Side-chain changes in a nanobody against a Streptomyces GntR family regulator

The starting design is a 120-residue nanobody, modelled against the strands and neighbouring loops of a GntR family transcriptional regulator from Streptomyces.

Target sequence: MMSLDRDAMTPLYVQLANVLRERIRNGEVPVGRRLPSQAELEEETGGTVSRRTIKSALELLADEGLVQGVQGKGVFVMALPPAGTNG

Starting nanobody: EVQLVESGGGLVQPGRSLTLSCAASGFPSDSPLTGWYRQAPGKQRELVAAIVEDKLKYIDSVRGRFTISRDNAKNSIYLQMNSLRPEDTALYYCARLGKSPEGGEYILYWGQGTQVTVSS

In silico complex, binder last:
């Protein structure tokens, strides 16, 4: 179960993006493979985030060049993130 | 039986041009995601250029110098590389979205790569 903190200063979509970025870095979803769907991610959070929040997280990762959506087929991992993204 | 074959690499001087080609077999001609990656020695493989549902995408370091294109009739894609720099030296791979051999799921496939070396 993914656990996000609604009361943190960091917006939920950024928190979600950080979790997914780490999964990509760690090889839980290899480059060239599909991320869980928006519905699957919504379920994984126990319904604590909206699909709009999930979409925003995925767009953040796409802007970083890490993922790419393909209509009707899902969102695919395109690259590994740089090391040390926790700052 | 899925196959991607890259060609067109070589050794060139800085400022010169090369055209890379990638022929696909075993893929539908209408794949919605295809592109070029490169990997320099000791570095991670990085996306260079892609065609995603008719939109062209490039990383910033190649924008304006490289052009990706495709010929659906030949099931092929190309990368025109102009104004080559030493930092463009890498093994270049084409990539294409297709169904996995296990069935049902789409994954990116890669070719074996073609070497581009830019050196004075």
């Amino acid at each position: 179960m993914m656990s996000l903190d609604r009361d943190a200063m960091t917006p939920l979509y950024v928190q979600l993006a950080n979790v997914l970025r780490e999964r990509i870095r760690n090889g839980e979803v290899p480059v060239g493979r599909r991320l869980p769907s928006q519905a699957e991610l919504e379920e994984e959070t126990g319904g604590t985030v909206s699909r709009r929040t999930i979409k925003s997280a995925l767009e953040l990762l796409a802007d970083e060049g890490l993922v790419q959506g393909v209509q009707g087929k899902g969102v695919f991992v395109m690259a590994l993130p740089p090391a040390g993204t926790n700052g | 039986e899925v196959q991607l074959v890259e060609s067109g690499g070589g050794l060139v001087q800085p400022g010169r041009s090369l055209t890379l080609s990638c022929a696909a077999s075993g893929f539908p001609s209408d794949s919605p995601l295809t592109g070029w990656y490169r990997q320099a020695p000791g570095k991670q493989r990085e996306l260079v250029a892609a065609i995603v549902e008719d939109k062209l995408k490039y990383i910033d370091s190649v924008r304006g110098r490289f052009t990706i294109s495709r010929d659906n009739a030949k099931n092929s894609i190309y990368l025109q590389m102009n104004s080559l720099r030493p930092e463009d030296t890498a093994l270049y791979y084409c990539a294409r979205l297709g169904k996995s051999p296990e069935g049902g799921e789409y994954i990116l496939y890669w070719g074996q790569g073609t070497q581009v070396t830019v050196s004075s």

Numbering runs sequentially along each chain and follows no antibody scheme. Every structure and binding outcome here is computed, and none is measured.

Binder residues Pro32 and Leu33 in CDR1, with Leu97 and Tyr106 in CDR3, cover target Val70, Lys73, Phe76 and Met78. CDR2 hydrogen-bonds to target Gln68 and Gln71, while CDR3 also holds the target loop at Gly32 and Arg33. Framework residues reach target Val31, Met78 and Leu80. Each step changes the parent sequence, meaning the best binder so far.

Step 1. Val52Ala trims a CDR2 residue resting on target Gln68, and Lys99Tyr replaces a CDR3 residue with no lasting target contact. Relative to the parent sequence, the pair is predicted to favor complex formation, and both are kept. Ala52 still meets target Gln68, Tyr99 finds no steady partner, and framework Tyr37 gains contact with target Val31. The smaller alanine may let the binder settle closer, but neither change is tested alone.

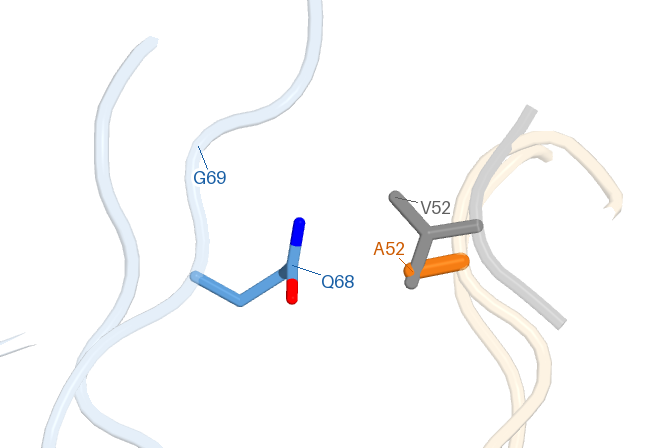
Val52Ala beside target Gln68 and Gly69, with the old side chain gray, the new one orange and target residues blue. Each close-up shows one of several predicted models, with close polar atoms joined by dashes; the text counts only contacts that most of the models share.

Step 2. Glu53Tyr replaces the CDR2 carboxylate that hydrogen-bonds to the backbone of target Gln71. If this change goes ahead, the parent sequence is expected to be much the better binder, so it stays. The variant cannot be placed reliably. A bulky phenol probably cannot reproduce the acid's bond to the backbone.

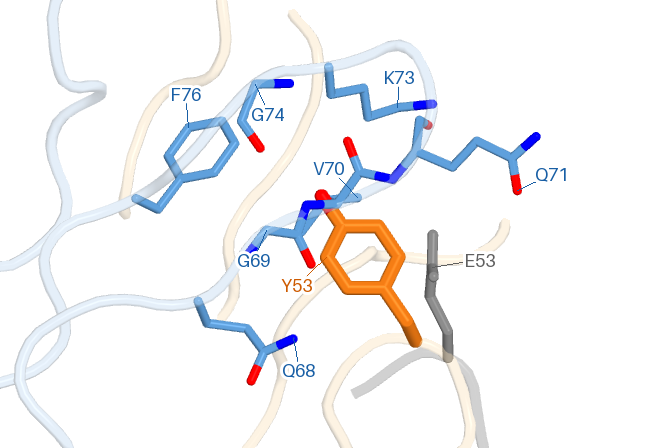
Glu53Tyr laid onto the parent's pose, near target Gln68, Val70, Gln71 and Lys73.

Step 3. Leu33Phe enlarges a CDR1 residue now lying against target Gln68, Val70 and Met78. Leu108Trp enlarges a CDR3 residue that touches target Gly32 and bonds to it backbone to backbone. After these changes, predicted binding is far looser, and both are dropped. No dependable pose emerges. Either ring could crowd its site.

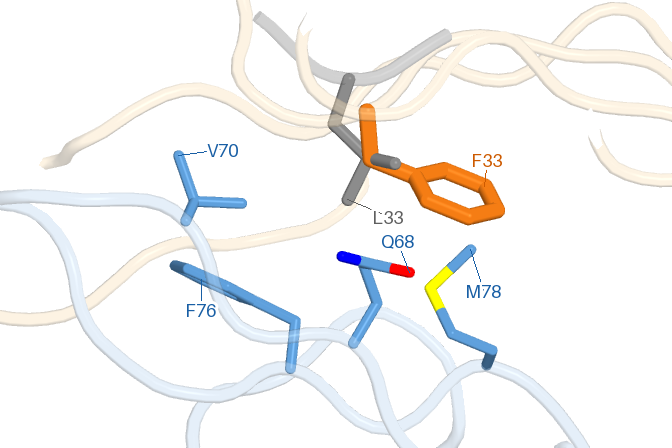
Leu33Phe superimposed on the parent's pose, among target Gln68, Val70, Phe76 and Met78.

Step 4. Leu33Tyr changes only the CDR1 leucine against target Gln68, Val70 and Met78. This variant is predicted to bind much worse, so leucine stays. Its position on the target is uncertain. A rigid, flat ring probably fits this mostly nonpolar patch less well than a compact, branched side chain.

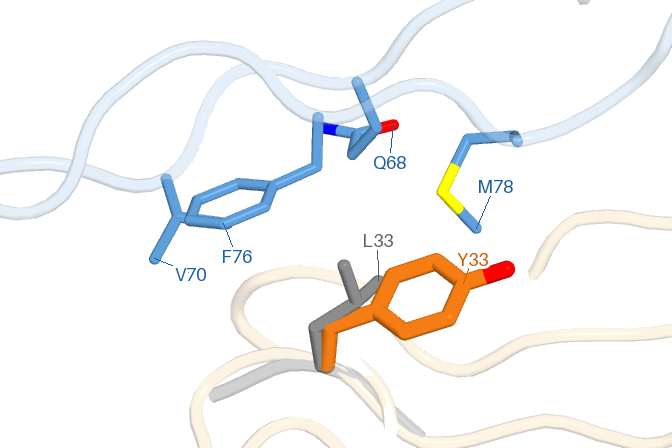
Leu33Tyr laid onto the parent's pose, with target Gln68, Val70, Phe76 and Met78.

Step 5. Leu97Arg, Ile107Phe and Leu108Gln alter CDR3, where Leu97 covers target Val70 and Phe76, Ile107 leans on target Arg33, and Leu108 holds target Gly32. Relative to the parent sequence, the set is predicted to strongly disfavor complex formation and is discarded. No clear binding mode remains. Placing a charge on a nonpolar surface is one plausible cost, though the effects cannot be separated.

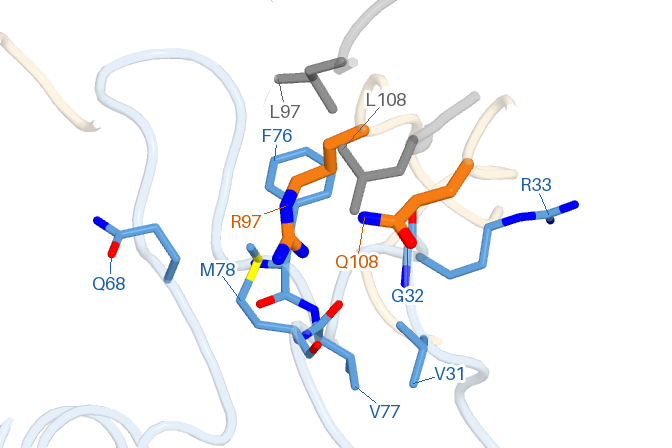
Leu97Arg and Leu108Gln overlaid on the parent's pose, near target Gly32, Arg33, Phe76 and Met78.

Step 6. Leu33Trp puts the largest side chain at the position facing target Gln68, Val70 and Met78, while Lys57Tyr replaces a CDR2 hydrogen-bond partner of target Gln68. With both in place, the parent sequence is expected to be the better binder by far, and it is retained. The model cannot settle the complex. Crowding at position 33 would agree with step 4, but Tyr57 may also contribute.

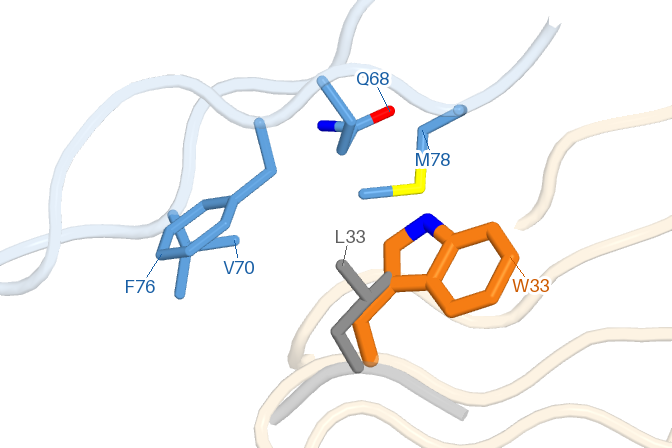
Leu33Trp with target Gln68, Val70, Phe76 and Met78.

Step 7. Glu105Asp shortens the CDR3 acid that forms a salt bridge with target Arg33. After this change, the binder is predicted to bind more loosely, so glutamate stays. Asp105 pairs with target Arg34 instead, and binder Tyr37 loses target Val31. Since the charge is unchanged, reach and choice of partner appear to matter.

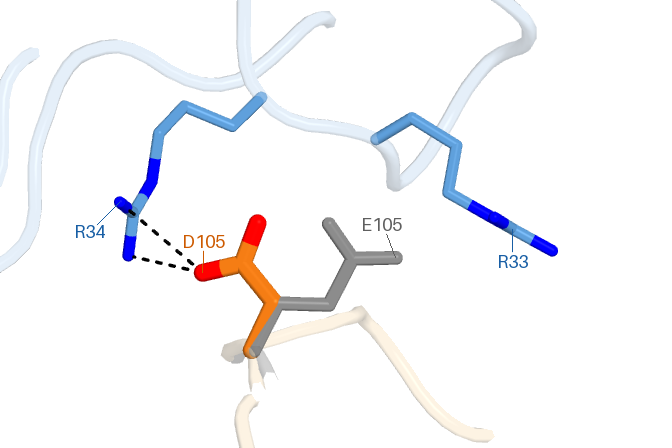
Glu105Asp beside target Arg33 and Arg34.

Step 8. Leu33Met offers target Gln68, Val70 and Met78 an unbranched side chain of similar size. The variant's computed binding is much worse, and it is set aside. It has no trustworthy pose. Hydrophobicity alone seems insufficient: together with the aromatic variants, this points to a need for leucine's particular shape.

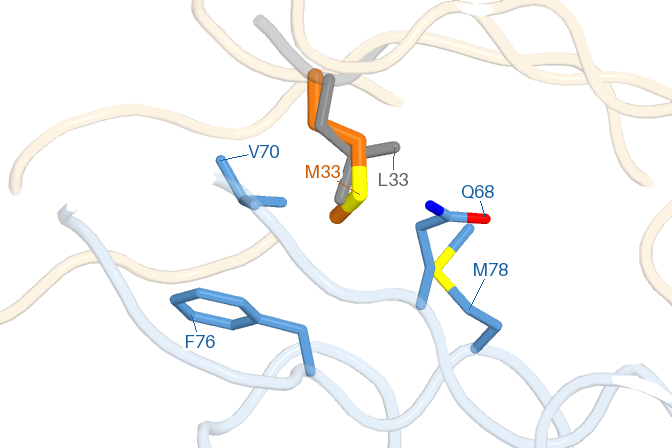
Leu33Met among target Gln68, Val70, Phe76 and Met78.

Step 9. Glu53Asp and Lys57Arg alter the CDR2 residues bonded to the target's Gln71 backbone and Gln68, respectively. Tyr106Phe removes the hydroxyl from the CDR3 ring on target Lys73 and Phe76. Relative to the parent sequence, the set is predicted to favor complex formation, and all three carry forward. Each position keeps its contacts, and Arg57 adds a hydrogen bond to the backbone of target Ala62. Binder Gln44 leaves target Leu80, and binder Leu97 leaves target Val70. Arginine's extra hydrogen-bond donors may help, although this step cannot assign credit.

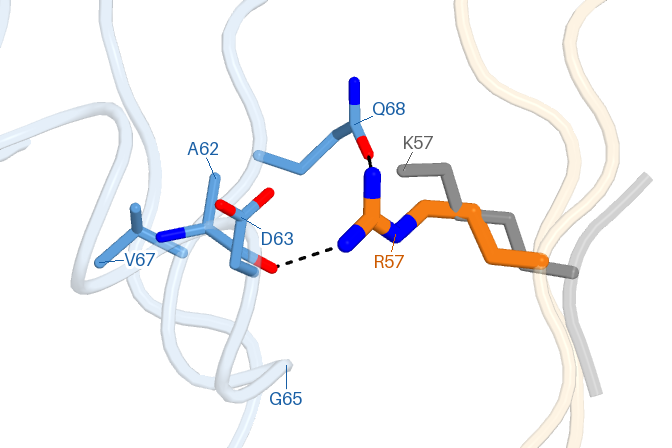
Lys57Arg near target Ala62, Asp63, Gly65, Val67 and Gln68.

Step 10. Asp53Val removes the acid bonded to target Gln71, Phe106Glu replaces the ring on target Lys73 and Phe76, and Leu108Ser shrinks the residue on target Gly32. If these go ahead, the parent sequence is expected to bind far better than the variant, so none is kept. No reliable arrangement is found. Valine's side chain cannot hydrogen-bond and serine offers little packing surface, so several losses may combine.

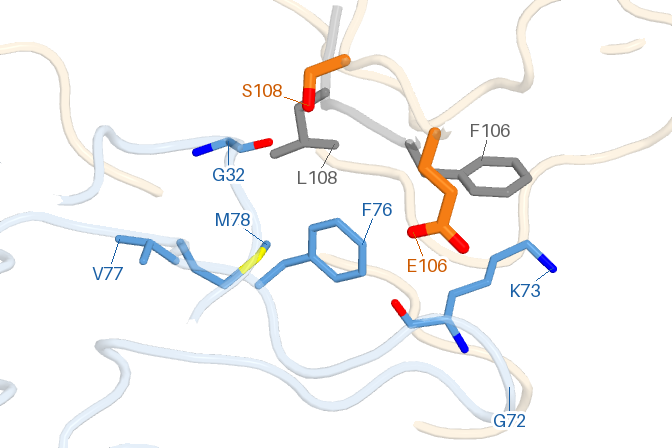
Phe106Glu and Leu108Ser laid onto the parent's pose, near target Gly32, Lys73, Phe76 and Met78.

Step 11. Phe106Tyr restores the hydroxyl to the ring against target Lys73 and Phe76. After this change, modelled binding is looser, and phenylalanine stays. Tyr106 keeps that packing and hydrogen-bonds to target Lys73, which binder Leu97 now also touches, but binder Arg57 loses its bond to target Gln68. A local gain may shift the binder at a cost elsewhere.

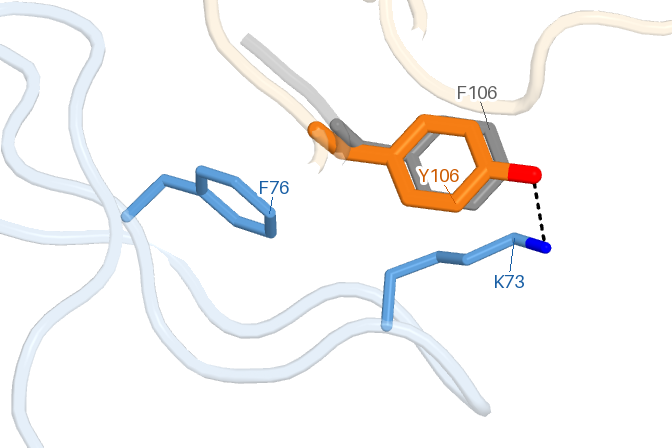
Phe106Tyr against target Lys73 and Phe76.

Step 12. Asp53Leu makes the partner of the target's Gln71 backbone nonpolar, and Leu97Met replaces the leucine on target Phe76. This variant is predicted to bind much worse and is dropped. Its placement is unresolved. Loss of the acid would fit steps 2 and 10, though Met97 may share the cost.

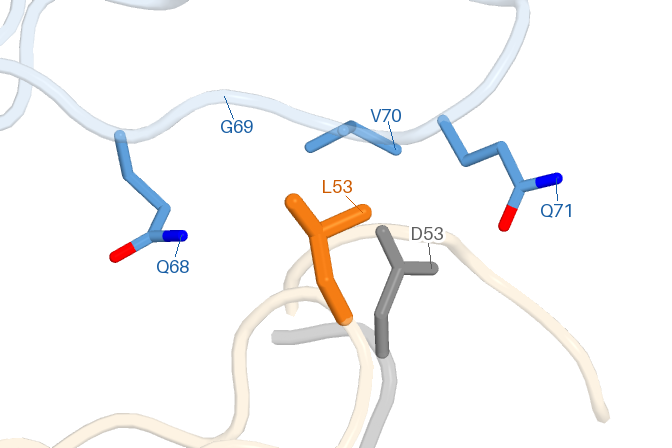
Asp53Leu superimposed on the parent's pose, beside target Gln68, Gly69, Val70 and Gln71.

Step 13. Gly103Leu adds a side chain at a CDR3 position with no persistent target contact. Relative to the parent sequence, the change is predicted to favor complex formation, and it is kept. Leu103 only grazes target Arg33, which hardly explains the gain. Replacing glycine may restrict the loop to a useful shape.

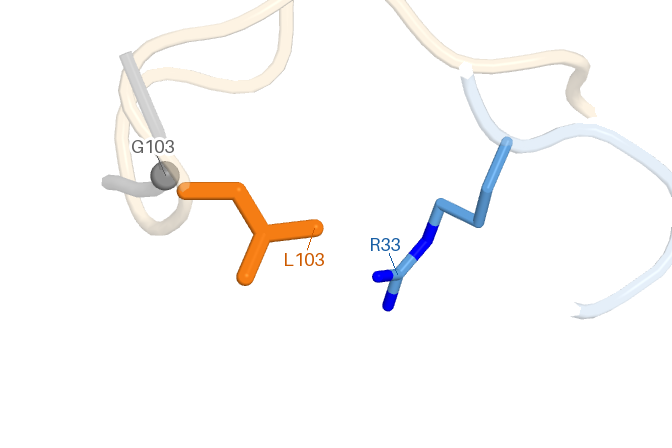
Gly103Leu near target Arg33.

Step 14. Ala50Ile enlarges a CDR2 residue that just brushes target Met78. In CDR3, Glu105Trp replaces the salt-bridge partner of target Arg33, and Ile107Trp replaces the residue lying against that arginine. With these changes, the parent sequence is expected to remain much the better binder, so it stays. Ile50 meets target Gln68 and Met78, and Trp107 keeps target Arg33. Trp105 touches target Arg34 and Lys73, bonding to the latter's backbone. The new contacts may not repay the lost salt bridge and added bulk.

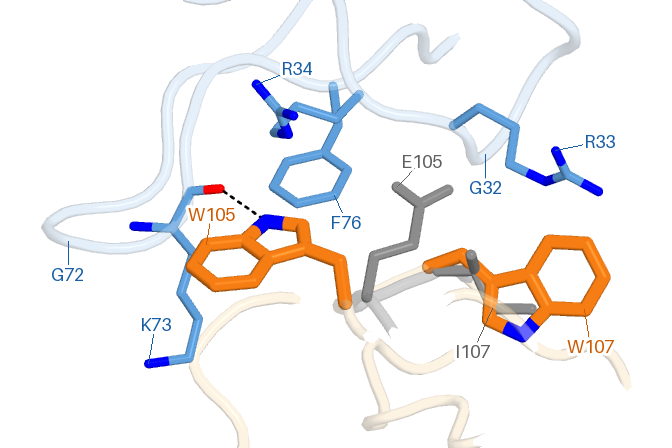
Glu105Trp and Ile107Trp with target Arg33, Arg34, Lys73 and Phe76.

Step 15. Phe106Asp exchanges the ring on target Lys73 and Phe76 for a short acid. After this change, the binder is predicted to bind about as before, and the parent sequence stands. Asp106 touches both residues and forms a salt bridge with target Lys73. Charge pairing plausibly makes up for the smaller packing surface.

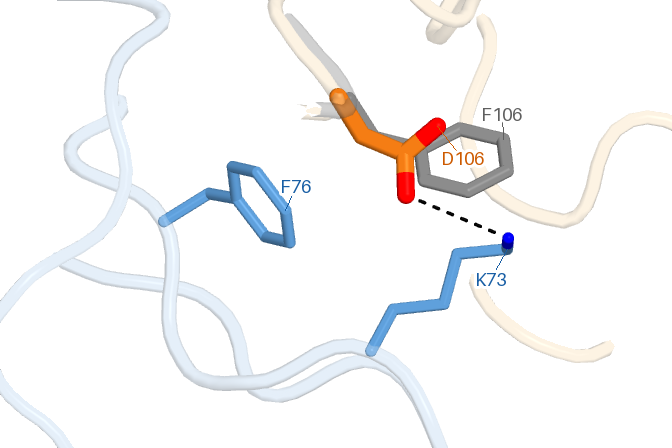
Phe106Asp beside target Lys73 and Phe76.

Step 16. Leu97Lys charges the position on target Phe76, Phe106Val shrinks the residue on target Lys73 and Phe76, and Leu108Phe puts a ring by target Gly32. This variant is computed to bind far worse and is not kept. No convincing complex results. Lysine may suit the nonpolar surface poorly, as proposed for arginine in step 5, but both steps also alter position 108.

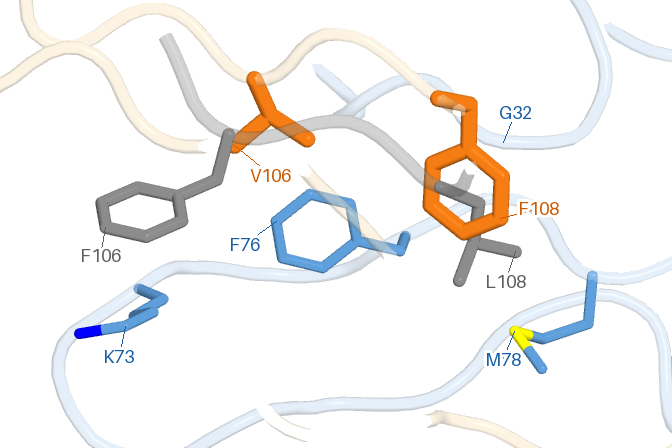
Leu108Phe and Phe106Val overlaid on the parent's pose, near target Gly32, Lys73, Phe76 and Met78.

The best design of the series comes from step 13 and carries Val52Ala, Glu53Asp, Lys57Arg, Lys99Tyr, Gly103Leu and Tyr106Phe. It is predicted to bind far better than the start, with moderate confidence in the modelled interface.

Final nanobody: EVQLVESGGGLVQPGRSLTLSCAASGFPSDSPLTGWYRQAPGKQRELVAAIADDKLRYIDSVRGRFTISRDNAKNSIYLQMNSLRPEDTALYYCARLGYSPELGEFILYWGQGTQVTVSS

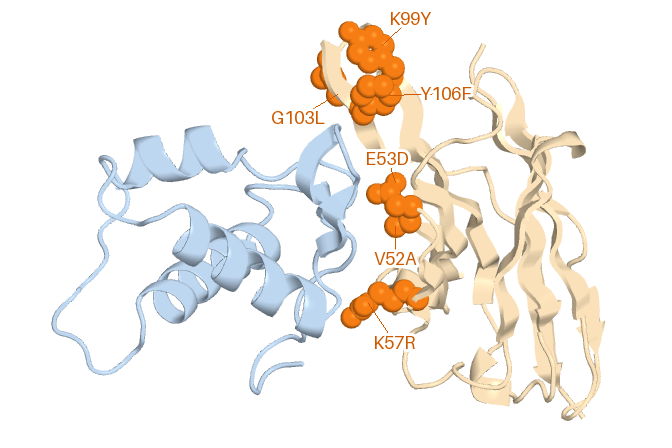
The whole final complex, with the target pale blue, the binder pale orange and side chains that differ from the start as orange spheres.

For this target, the predictions favor closely fitted nonpolar side chains over its Val70, Phe76 and Met78. Binder Leu33 is the clearest case, since neither methionine nor tyrosine substitutes for it. They also favor keeping Leu97 on target Phe76, Ile107 on target Arg33 and Leu108 on target Gly32, although these are only changed in groups. Binder Pro32, Tyr37, Leu47 and Trp110 also make contact but are never varied.

Around that patch, the predictions favor an acid at binder position 53 for the target's Gln71 backbone, glutamate at 105 to reach target Arg33, and leucine over glycine at 103. Position 106 accepts phenylalanine or aspartate beside target Lys73, while tyrosine does less well. Binder Ala52, Arg57 and Tyr99 are supported only in combination, and Arg57's hydrogen bonds do not persist in the final model. The changes to avoid are rings at 33, loss of the acid at 53, shortening of the acid at 105 and, less certainly, positive charge at 97.